The starting design is an antibody Fv modelled against the helices and an adjoining loop of a DUF2274 domain-containing protein from Rhizobium.

Target sequence: MFSDQGKGPPPKGPMDPELLEIIYKNVEMVHKAARLKTPPHKLAVIAAEMYNELLGRVVDVRDRAIVEAVIPILGNELRKRLLEATSEPGSGKRSAS

Starting Fv: VH: EVQLQESGPSLVKPSQTLSLTCSVTGDSISSGFWSWIRKFPGNKLEYMGYILYGGSTTYHPSLKSRISITRDTSKNQYYLQLNSVTTEDTATYYCAREEDYYWGQGTSVTVSS VL: DIVLTQSPATLSVTPGDSVSLSCRASQSVNNYLHWYQQKSHESPRLLIKYISESVSGIPSRFSGSGSGTDFTLSINSVETEDFGMYFCQQGYSSPMTFGGGTKLEIK

Structure prediction before any mutation:
């Protein structure tokens, strides 16, 4: 069981820079596909969230095969979250400004 | 249409905690970036921080030791808590959605004895 | 922090005049430069996003230009409802910051 009460990302060993870059690119591509111009400082926060979510789903993030299978799943979950935001208002569809 | 409405006390004594609520309708706070911004006397605007759809927060460095932004997705509300206020925290406080550029109407907070 | 310097601090004009408001950034903000209007007793309203992109519901007399560190908001033929405060804002680097504002007032 991971322990993470009230703090930022739990200390699970050193952060893998190559893994973080892969996650960042995934987050960036999902935002581009949703036609968002999200600036790098926000993409970094979202990537950190996805990295921590990956840590919660995978026993060993050094297992490249598992990581490569899970990242697209997390990306698809992010994509769905962005679509839910555009459809939640009571009229069914939210108009973009 | 998205609407944001600030609520909370208009007067807070020095050293107390300022607590404000932003109530959101027309959109879910589970998406996007939801921020607190304040306008000081003299028309200076300051981004205080934001909470993003995964729950992570980012705070202005000068406020980091005494600010907390939290949310309740079931009520579609997010909150500002600013500890140990001084008269320099007297301002109009706004909640806002960054990506769609929607702002609440603002709530005036005076910090005085 | 990226400092945004707006000039002039106050601009007095007659309705019908065309004006330009300046915003200079202390370092590049890429294209993450936006303009807001705030009238007395109102919330800020977005006028222009990403330097020059139009915003739905904003009159076409408002336009933006510039690049990198030097930006301009132009108002062609000022109308009486345009008087108030104007702020530039950068979203490129944390903390996100606003300029000090330009007050547009009737001459």
């Amino acid at each position: 069981m991971f322990s993470d009460q009230g703090k930022g990302p739990p200390p699970k060993g050193p952060m893998d820079p190559e893994l973080l870059e892969i996650i960042y690119k995934n987050v960036e591509m999902v935002h581009k596909a949703a036609r968002l111009k999200t600036p790098p400082h926000k993409l970094a926060v979202i990537a950190a969230e996805m990295y921590n979510e990956l840590l919660g789903r995978v026993v060993d993030v050094r297992d490249r095969a598992i990581v490569e299978a899970v990242i697209p799943i997390l990306g698809n979950e992010l994509r769905k979250r962005l679509l839910e935001a555009t459809s939640e208002p009571g009229s069914g569809k939210r108009s973009a400004s | 249409e998205v609407q944001l409405q600030e609520s909370g006390p208009s007067l807070v004594k020095p050293s107390q905690t300022l607590s404000l609520t932003c109530s959101v309708t027309g959109d879910s706070i589970s998406s996007g970036f939801w921020s607190w911004i304040r306008k000081f006397p003299g028309n200076k605007l300051e981004y205080m921080g934001y909470i993003l759809y995964g729950g992570s927060t980012t705070y202005h460095p000068s406020l980091k030791s005494r600010i907390s932004i939290t949310r309740d997705t079931s009520k579609n509300q997010y909150y500002l808590q600013l500890n140990s206020v001084t008269t320099e925290d007297t301002a109009t406080y706004y909640c806002a959605r960054e990506e769609d550029y929607y702002w609440g109407q603002g709530t005036s907070v005076t910090v005085s004895s | 922090d990226i400092v945004l310097t707006q000039s002039p601090a106050t601009l007095s004009v007659t309705p019908g005049d065309s004006v330009s408001l300046s915003c200079r950034a202390s370092q590049s903000v890429n294209n993450y430069l936006h303009w807001y209007q705030q009238k007395s007793h109102e919330s800020p309203r977005l006028l222009i996003k990403y330097i020059s992109e139009s915003v739905s519901g904003i009159p076409s007399r408002f336009s933006g230009s510039g690049s990198g560190t030097d930006f301009t908001l132009s108002i062609n033929s000022v109308e009486t409802e345009d008087f108030g405060m104007y702020f530039c804002q950068q979203g490129y680097s944390s903390p996100m910051t606003f300029g000090g504002g330009t007050k547009l007032e009737i001459k």

All structures and binding effects described here are computed, not measured. Numbering is sequential along each chain; H: and L: mark the antibody's heavy and light chains, and unprefixed residues belong to the target.

CDR-H2 gathers around E49, with hydrogen bonds from H:G55 and H:S56, while H:F33, H:L52 and H:Y53 share the hydrophobic I46. The light chain covers the stretch from K37 to K42, where L:Y32 lies against P39 and L:E53 forms a salt bridge with K37.

The first design carries H:Y53L/H:G54W in CDR-H2. The original tyrosine hydrogen-bonds to the target's H31 and rests on I46, L78 and R81, while the glycine only grazes E49. If tested, this pair is predicted to come out ahead of the starting design, and it becomes the template, the best design so far, on which further mutations are made. In a different pose, H:L53 retains L78 and R81, and both new residues bond to E49 through their backbones. H:W54 spreads over E49, M50, E53 and L74 and hydrogen-bonds to E77. The indole probably helps by covering surface that glycine leaves bare, although the two mutations are not separated.

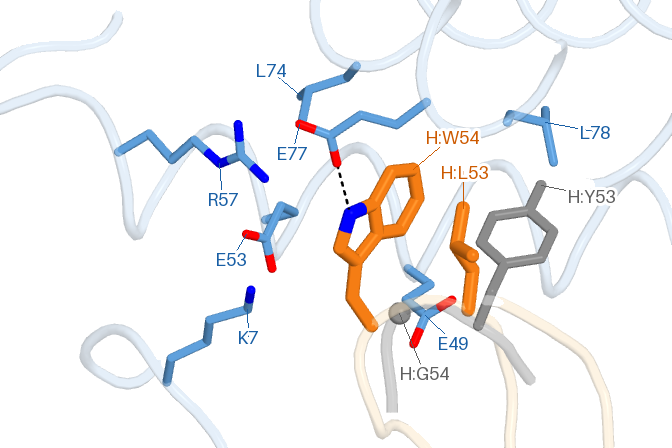
H:Y53L/H:G54W near E49, E53, L74, E77 and L78, with the earlier binder laid onto the new pose, old side chains gray, new ones orange and target residues blue. In every panel, a dashed line is a polar contact in that particular model; some don't hold up in repeat predictions, and the text doesn't count them.

H:G32A/H:W54G adds a methyl group at the edge of R81 and removes the indole lying across M50 and its neighbours. Predicted binding shows a large loss relative to the template. The antibody cannot be placed reliably, so there are no new contacts to read. Losing the tryptophan's broad packing is a plausible cause, though the alanine may contribute.

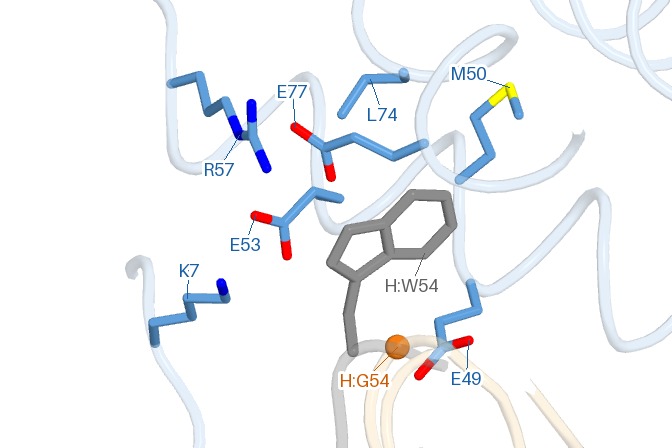
H:W54G laid onto the template's pose, beside E49, M50, E53, L74 and E77.

In H:G32L/H:R97V, aliphatic residues replace the CDR-H1 glycine that brushes R81 and a CDR-H3 arginine close to that same positive charge. This binder is a weaker predicted hit than the template. H:L32 reaches I46, L78 and L82, but H:V97 makes no lasting contact, and the pose shifts. Salt bridges from H:D27 and H:E99 to R81, and from H:E98 to K42, disappear, which may outweigh both the added packing and the relief of repulsion.

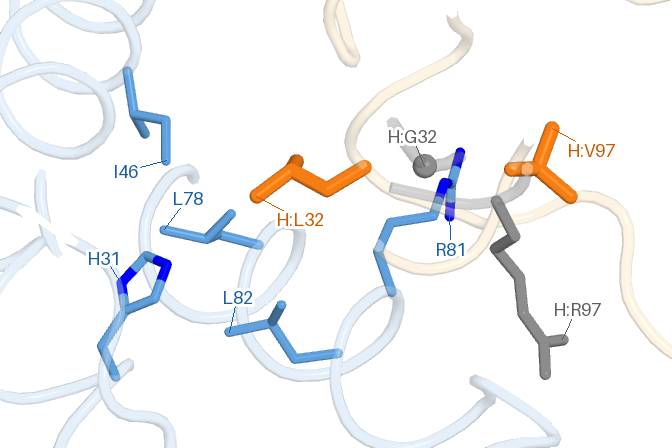
H:G32L/H:R97V with target residues H31, I46, L78, R81 and L82.

H:W34Y/H:S56R/H:R97Q/L:S94Y alters both chains. H:W34 and H:R97 lie near R81, H:S56 bonds to E49 through backbone and hydroxyl, and L:S94 rests on H41. With these mutations, engagement is expected to be severely impaired. No dependable pose emerges. Although arginine complements the charge of E49, it may be too long to replace serine's close hydrogen bond; the other mutations could equally be responsible.

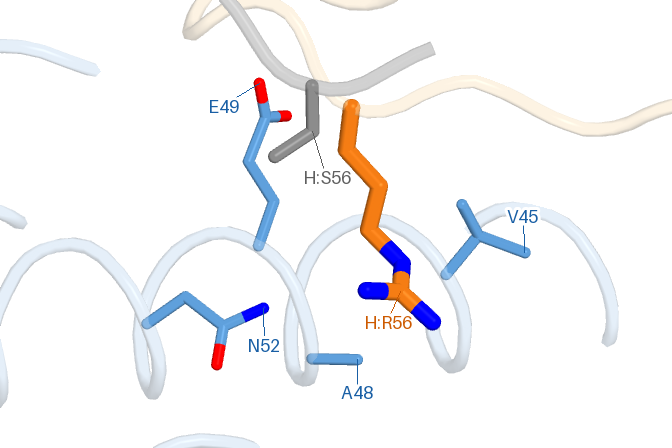
H:S56R beside V45, A48, E49 and N52.

H:R97Y/L:Y32L changes the arginine near R81 and the CDR-L1 tyrosine that lies on T38 and P39 and hydrogen-bonds to the K37 backbone. The computed consequence is greatly weakened binding. The complex has no well-defined arrangement. Leucine offers neither a hydroxyl nor a flat ring to set against proline, so a poorer grip on this loop is one possible explanation.

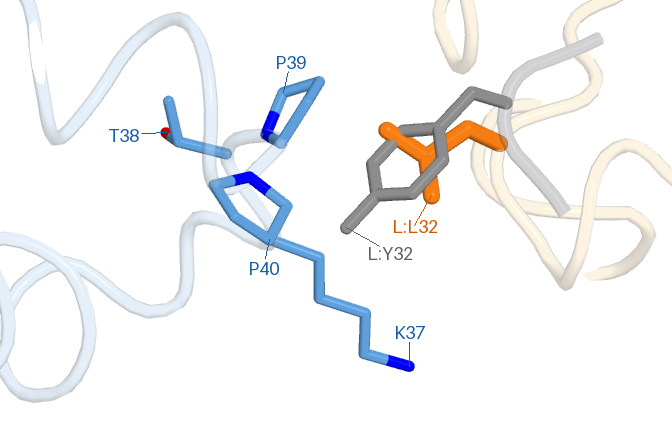
L:Y32L at the target loop K37, T38, P39 and adjacent P40.

H:W54N/L:Y32W exchanges the indole over M50 for a small amide and enlarges the aromatic residue bonded to the K37 backbone. The prediction puts this design far behind the template, again without a trustworthy pose. Asparagine probably covers too little surface, and tryptophan lacks tyrosine's hydroxyl, but their shares of the loss are unknown.

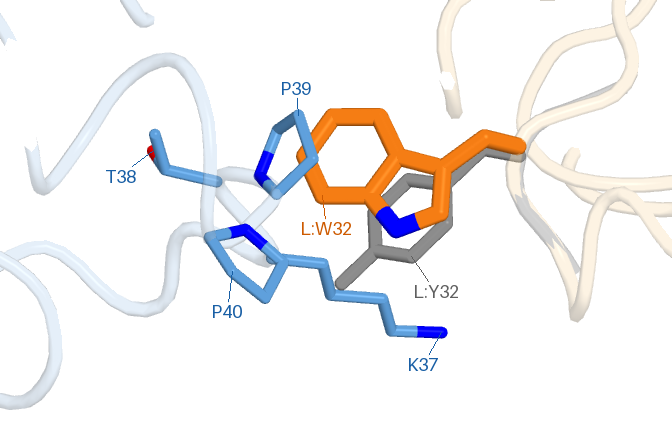
L:Y32W laid onto the template's pose, beside K37, T38, P39 and P40.

L:S56L/L:G91E replaces a CDR-L2 serine that skims E88 and a CDR-L3 glycine whose backbone bonds to H41. Modelled binding shows a gain, and this design becomes the template. L:E91 keeps the backbone bond, lies against P39 and forms a salt bridge with K42, whereas L:L56 remains on the fringe of E88 and P89. The contacts suggest that pairing an acid with K42 matters more, though neither mutation is made alone.

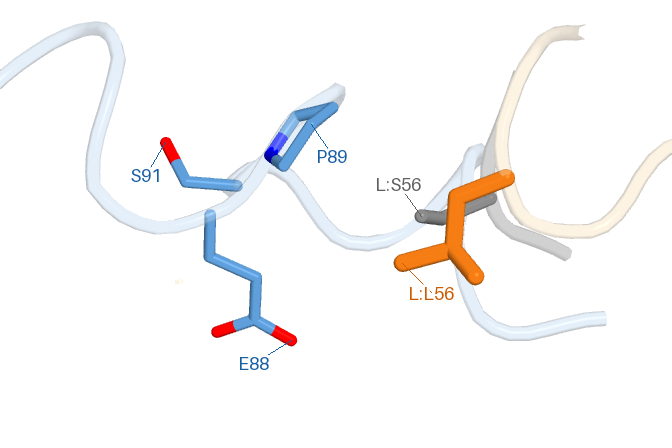
L:S56L near E88, P89 and S91.

The next design is H:G32P/H:Y50S/H:L52I/L:Y50W. Beforehand, H:G32 lightly touches R81, H:Y50 grazes K42 and V45, H:L52 sits on V45, I46 and E49, and L:Y50 meets K37. The resulting binder is a weaker computed hit than the template. H:P32 contacts R81 and L82 and L:W50 keeps K37, but H:S50 disengages and H:I52 misses I46. The shifted pose also breaks the bridge from H:D27 to R81 and draws H:F33 off L78, so the cost may be spread over several sites.

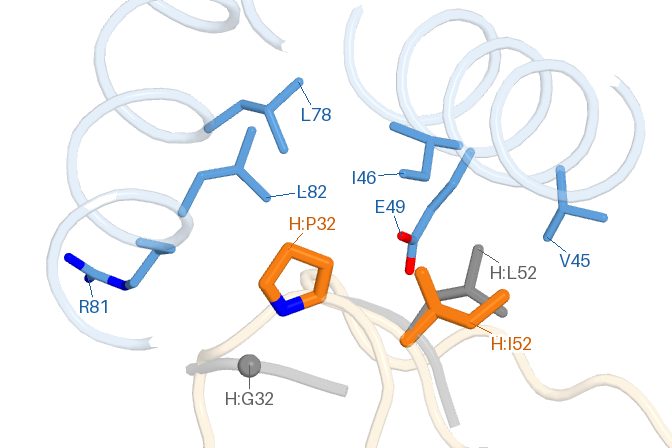
H:L52I/H:G32P among V45, I46, E49, L78, R81 and L82.

H:L53H/L:S93N substitutes the leucine resting on L78 and R81 and a serine at the margin of H41. If the binder takes on this pair, its engagement is predicted to be impaired. H:H53 adds contact with I46 and a backbone bond to R81, while L:N93 stays peripheral. As the pose moves, however, H:D27 loses its salt bridge, H:F33 leaves L78 and H:W54 leaves L74. The local gains seem not to repay these changes elsewhere.

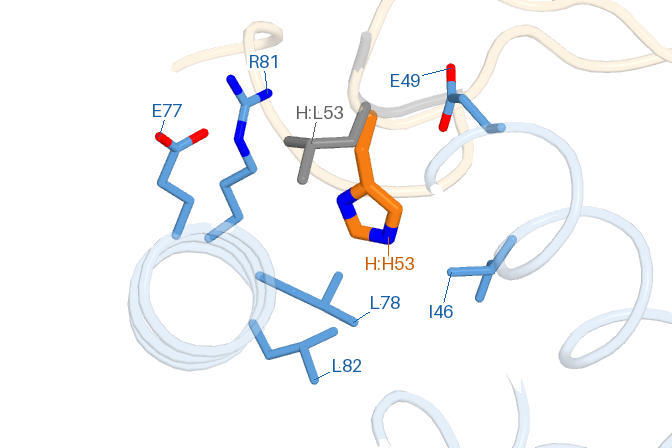
H:L53H surrounded by I46, E49, L78, R81 and L82.

H:G55S/L:S94G gives a side chain to a glycine bonded to E49 and removes one that rests on H41. The predicted consequence is preserved binding, and the template is kept. H:S55 makes the same backbone bond, L:G94 scarcely reaches H41, and H:W54 gains packing against E77. Both positions appear to tolerate these exchanges between small residues.

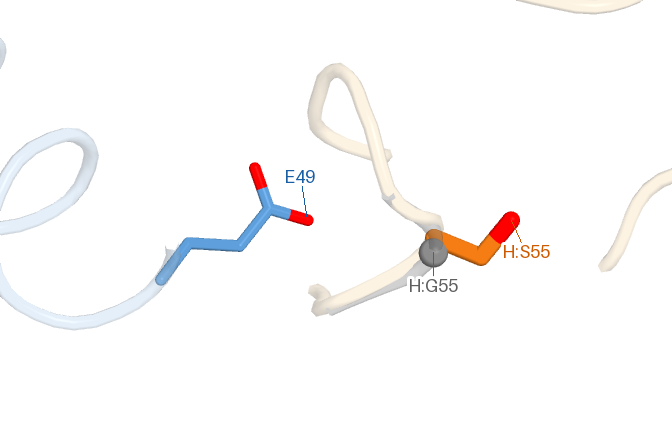
H:G55S next to E49.

H:S56N/L:Y32R/L:L56V/L:S94I changes the serine bonded to E49, the tyrosine spanning K37 to P40, the leucine near E88 and the serine on H41. In a test, this design would be expected to fall far behind the template. Modelling finds no convincing pose. Both main polar attachments may be disturbed, with arginine also bringing positive charge near K37, but no single mutation can be blamed.

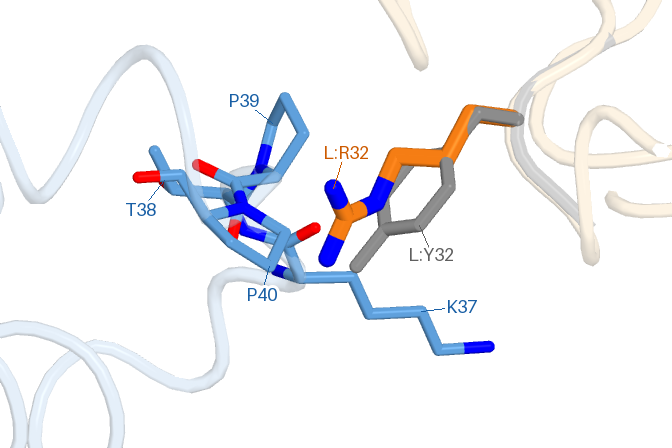
L:Y32R laid onto the template's pose, alongside K37, T38, P39 and P40.

In H:S30T/H:L52A/L:Y92N/L:M96L, the outgoing serine has no stable contact and the tyrosine only brushes P39 and H41. The leucine lies on V45, I46 and E49, and the methionine on H41 and K42. Computed binding shows a gain, and all four mutations pass into the template. Each new residue touches the target only lightly. The pose shifts, bringing H:F33 onto K42 and V45 and H:L53 onto I46, while both leave L78 and H:D27 loses its bridge to R81. Smaller side chains may let their neighbours settle better, though the contacts do not clearly explain the gain. That bridge, at least, appears dispensable.

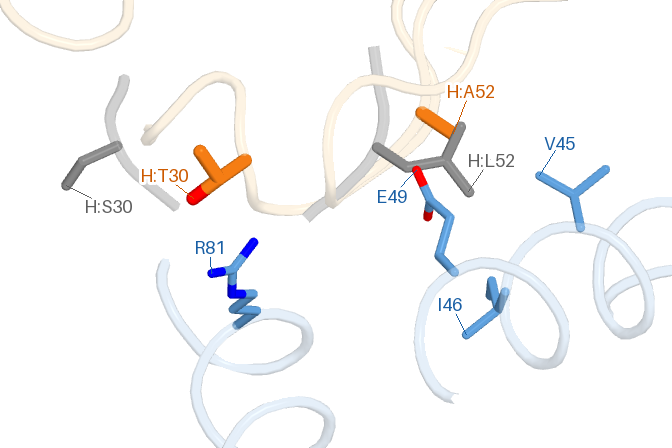
H:L52A/H:S30T with V45, I46, E49 and R81.

H:G55L/L:S94A revisits the glycine bonded to E49 and the serine that now just skims H41. This binder is a much weaker predicted hit than the template. Both new residues keep those contacts, but the pose shifts, H:L53 loses its backbone bond to E49 and H:W54 leaves M50. New contacts, including a bridge from L:K49 to E88, do not compensate. Since serine was tolerated in place of H:G55, leucine's bulk may be what unsettles the loop.

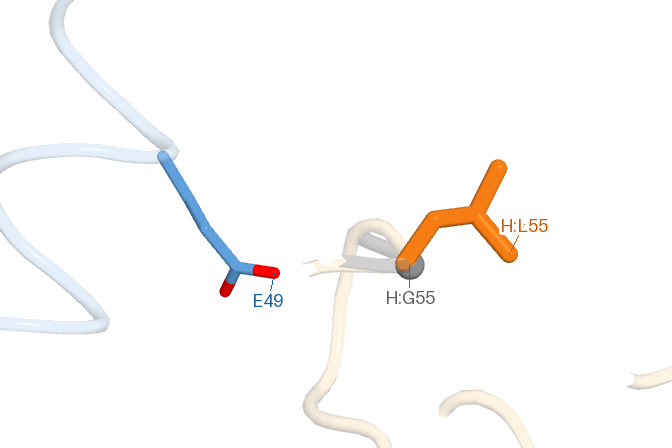
H:G55L next to E49.

H:E99T/L:L56S alters two residues that have no persistent target contact in the current pose. With this pair, modelled engagement is preserved, and the template stays unchanged. Despite some movement, neither replacement engages the target. The neutral return to L:S56 supports the inference that L:G91E supplied the earlier gain.

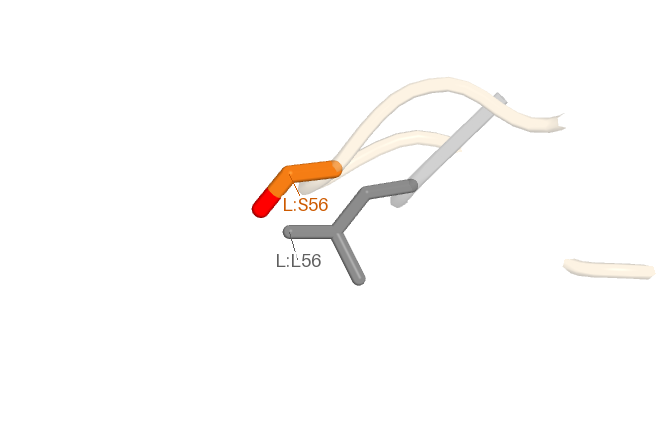
L:L56S, with no target residue close enough to be drawn.

H:D27I/H:L53Y replaces an aspartate lying on A85 and the leucine that meets I46 and R81 and bonds through its backbone to E49 and R81. The expected consequence is weakened binding. In a shifted pose, H:I27 touches E84 and A85, while H:Y53 keeps the leucine's contacts and adds L78 and L82. These contacts do not account for the loss, a reminder that touching more residues need not mean a better fit.

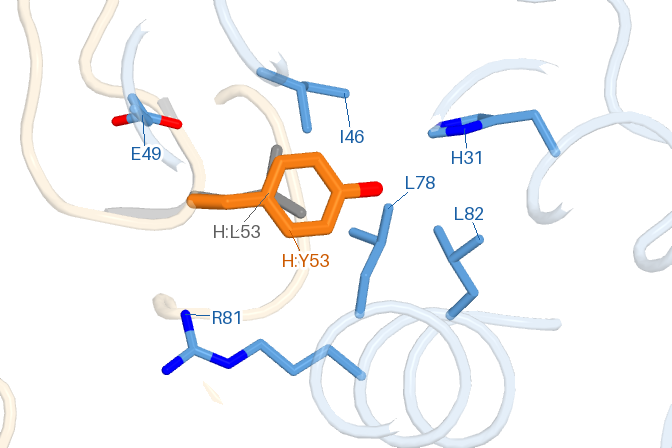
H:L53Y among target residues H31, I46, E49, L78, R81 and L82.

H:W54G/L:E91Y removes the indole now covering E49, M50, E53, L78 and R81, along with the acid paired with K42. This design is predicted to come out behind the template. H:G54 retains only its backbone bond to E49, and L:Y91 lies against P39 and K42 without a salt bridge. The pose moves and H:L53 loses its backbone bonds. Reduced packing and lost charge pairing probably both contribute.

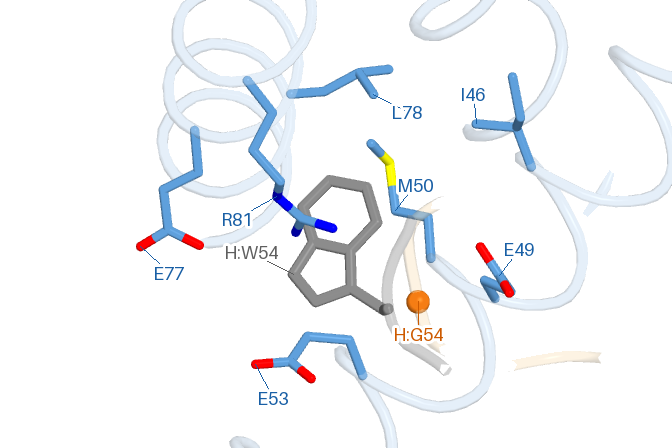
H:W54G facing E49, M50, E53, L78 and R81.

H:W34R/L:L56S changes a tryptophan and a leucine, neither in regular contact with the target. Predicted binding is on a par with the template, which is retained. The pose shifts, but H:R34 finds no stable partner and L:S56 merely grazes E88. Even this drastic change of chemistry seems tolerable outside the contact surface.

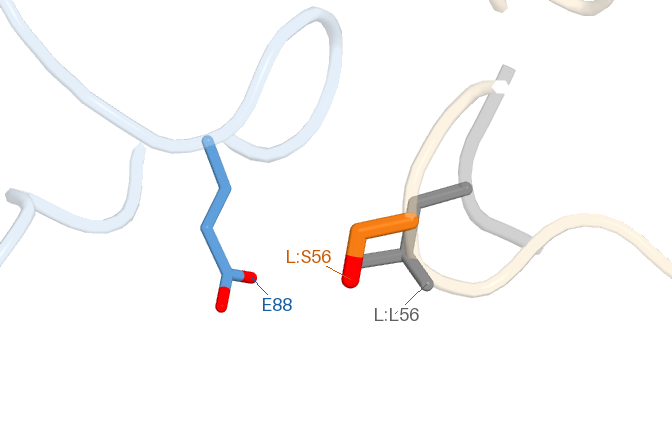
L:L56S near E88.

H:L53Y/H:W54L/H:T58V/L:E91Y replaces the leucine on I46 and R81, the tryptophan over M50, an unengaged threonine and the glutamate bridging to K42. The binder is a weaker modelled hit than the template. As the pose shifts, H:Y53 hydrogen-bonds to the target's H31 and H:V58 brushes V45. H:L54, however, covers only E49 and E53, and L:Y91 touches K42 without pairing its charge. As with H:W54G/L:E91Y, losing the indole and the acid together is the likely cost.

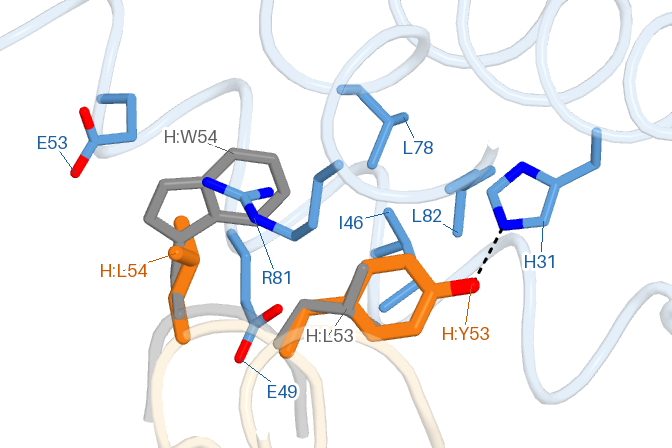
H:L53Y/H:W54L with target residues H31, I46, E49, E53, L78 and L82.

The best design overall combines H:S30T/H:L52A/H:Y53L/H:G54W with L:S56L/L:G91E/L:Y92N/L:M96L. Its predicted binding is far better than that of the starting Fv, and its interface is modelled with confidence.

Final Fv: VH: EVQLQESGPSLVKPSQTLSLTCSVTGDSITSGFWSWIRKFPGNKLEYMGYIALWGSTTYHPSLKSRISITRDTSKNQYYLQLNSVTTEDTATYYCAREEDYYWGQGTSVTVSS VL: DIVLTQSPATLSVTPGDSVSLSCRASQSVNNYLHWYQQKSHESPRLLIKYISESVLGIPSRFSGSGSGTDFTLSINSVETEDFGMYFCQQENSSPLTFGGGTKLEIK

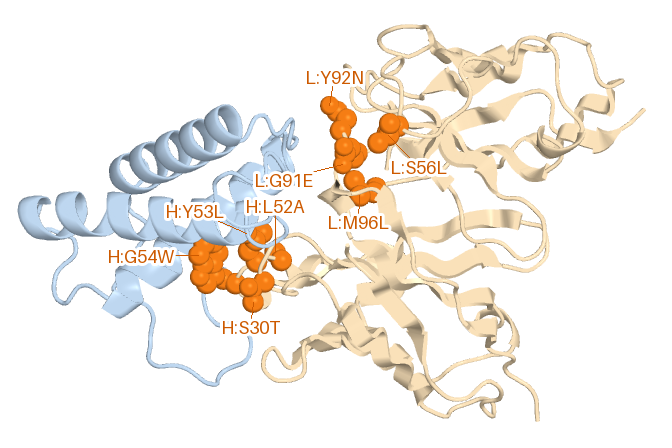
The whole final complex, with the target pale blue, the binder pale orange and side chains that differ from the start as orange spheres.

The predictions favor a binder that holds two neighbouring regions of this target. On the helical face, the backbone of H:L53 through H:S56 and the hydroxyl of H:S56 hydrogen-bond to E49. The preferred side chains are a broad aromatic at H:W54 to cover M50 and L78, a moderate aliphatic at H:L53 against I46, and small residues at H:G55 and H:S56. H:F33 adds a ring against K42, V45 and I46.

Along the stretch from K37 to K42, the models favor acids opposite the lysines: L:E91 and H:E98 for K42, and L:E53 for K37. Tyrosine suits L:Y32, where its ring meets P39 and P40 and its hydroxyl reaches the K37 backbone. Peripheral positions such as H:W34, H:E99 and L:L56 appear permissive.

The changes to avoid are shrinking H:W54, replacing L:Y32 or H:S56, removing the charge of L:E91, and adding bulk at H:G55. Every design altering H:G32 or H:R97 also has poorer predicted binding, even though H:R97 sits near a like charge in earlier poses. Because the mutations come in groups, these preferences remain inferences, but together they favor keeping the arrangement around E49 and K42 over simply adding contacts.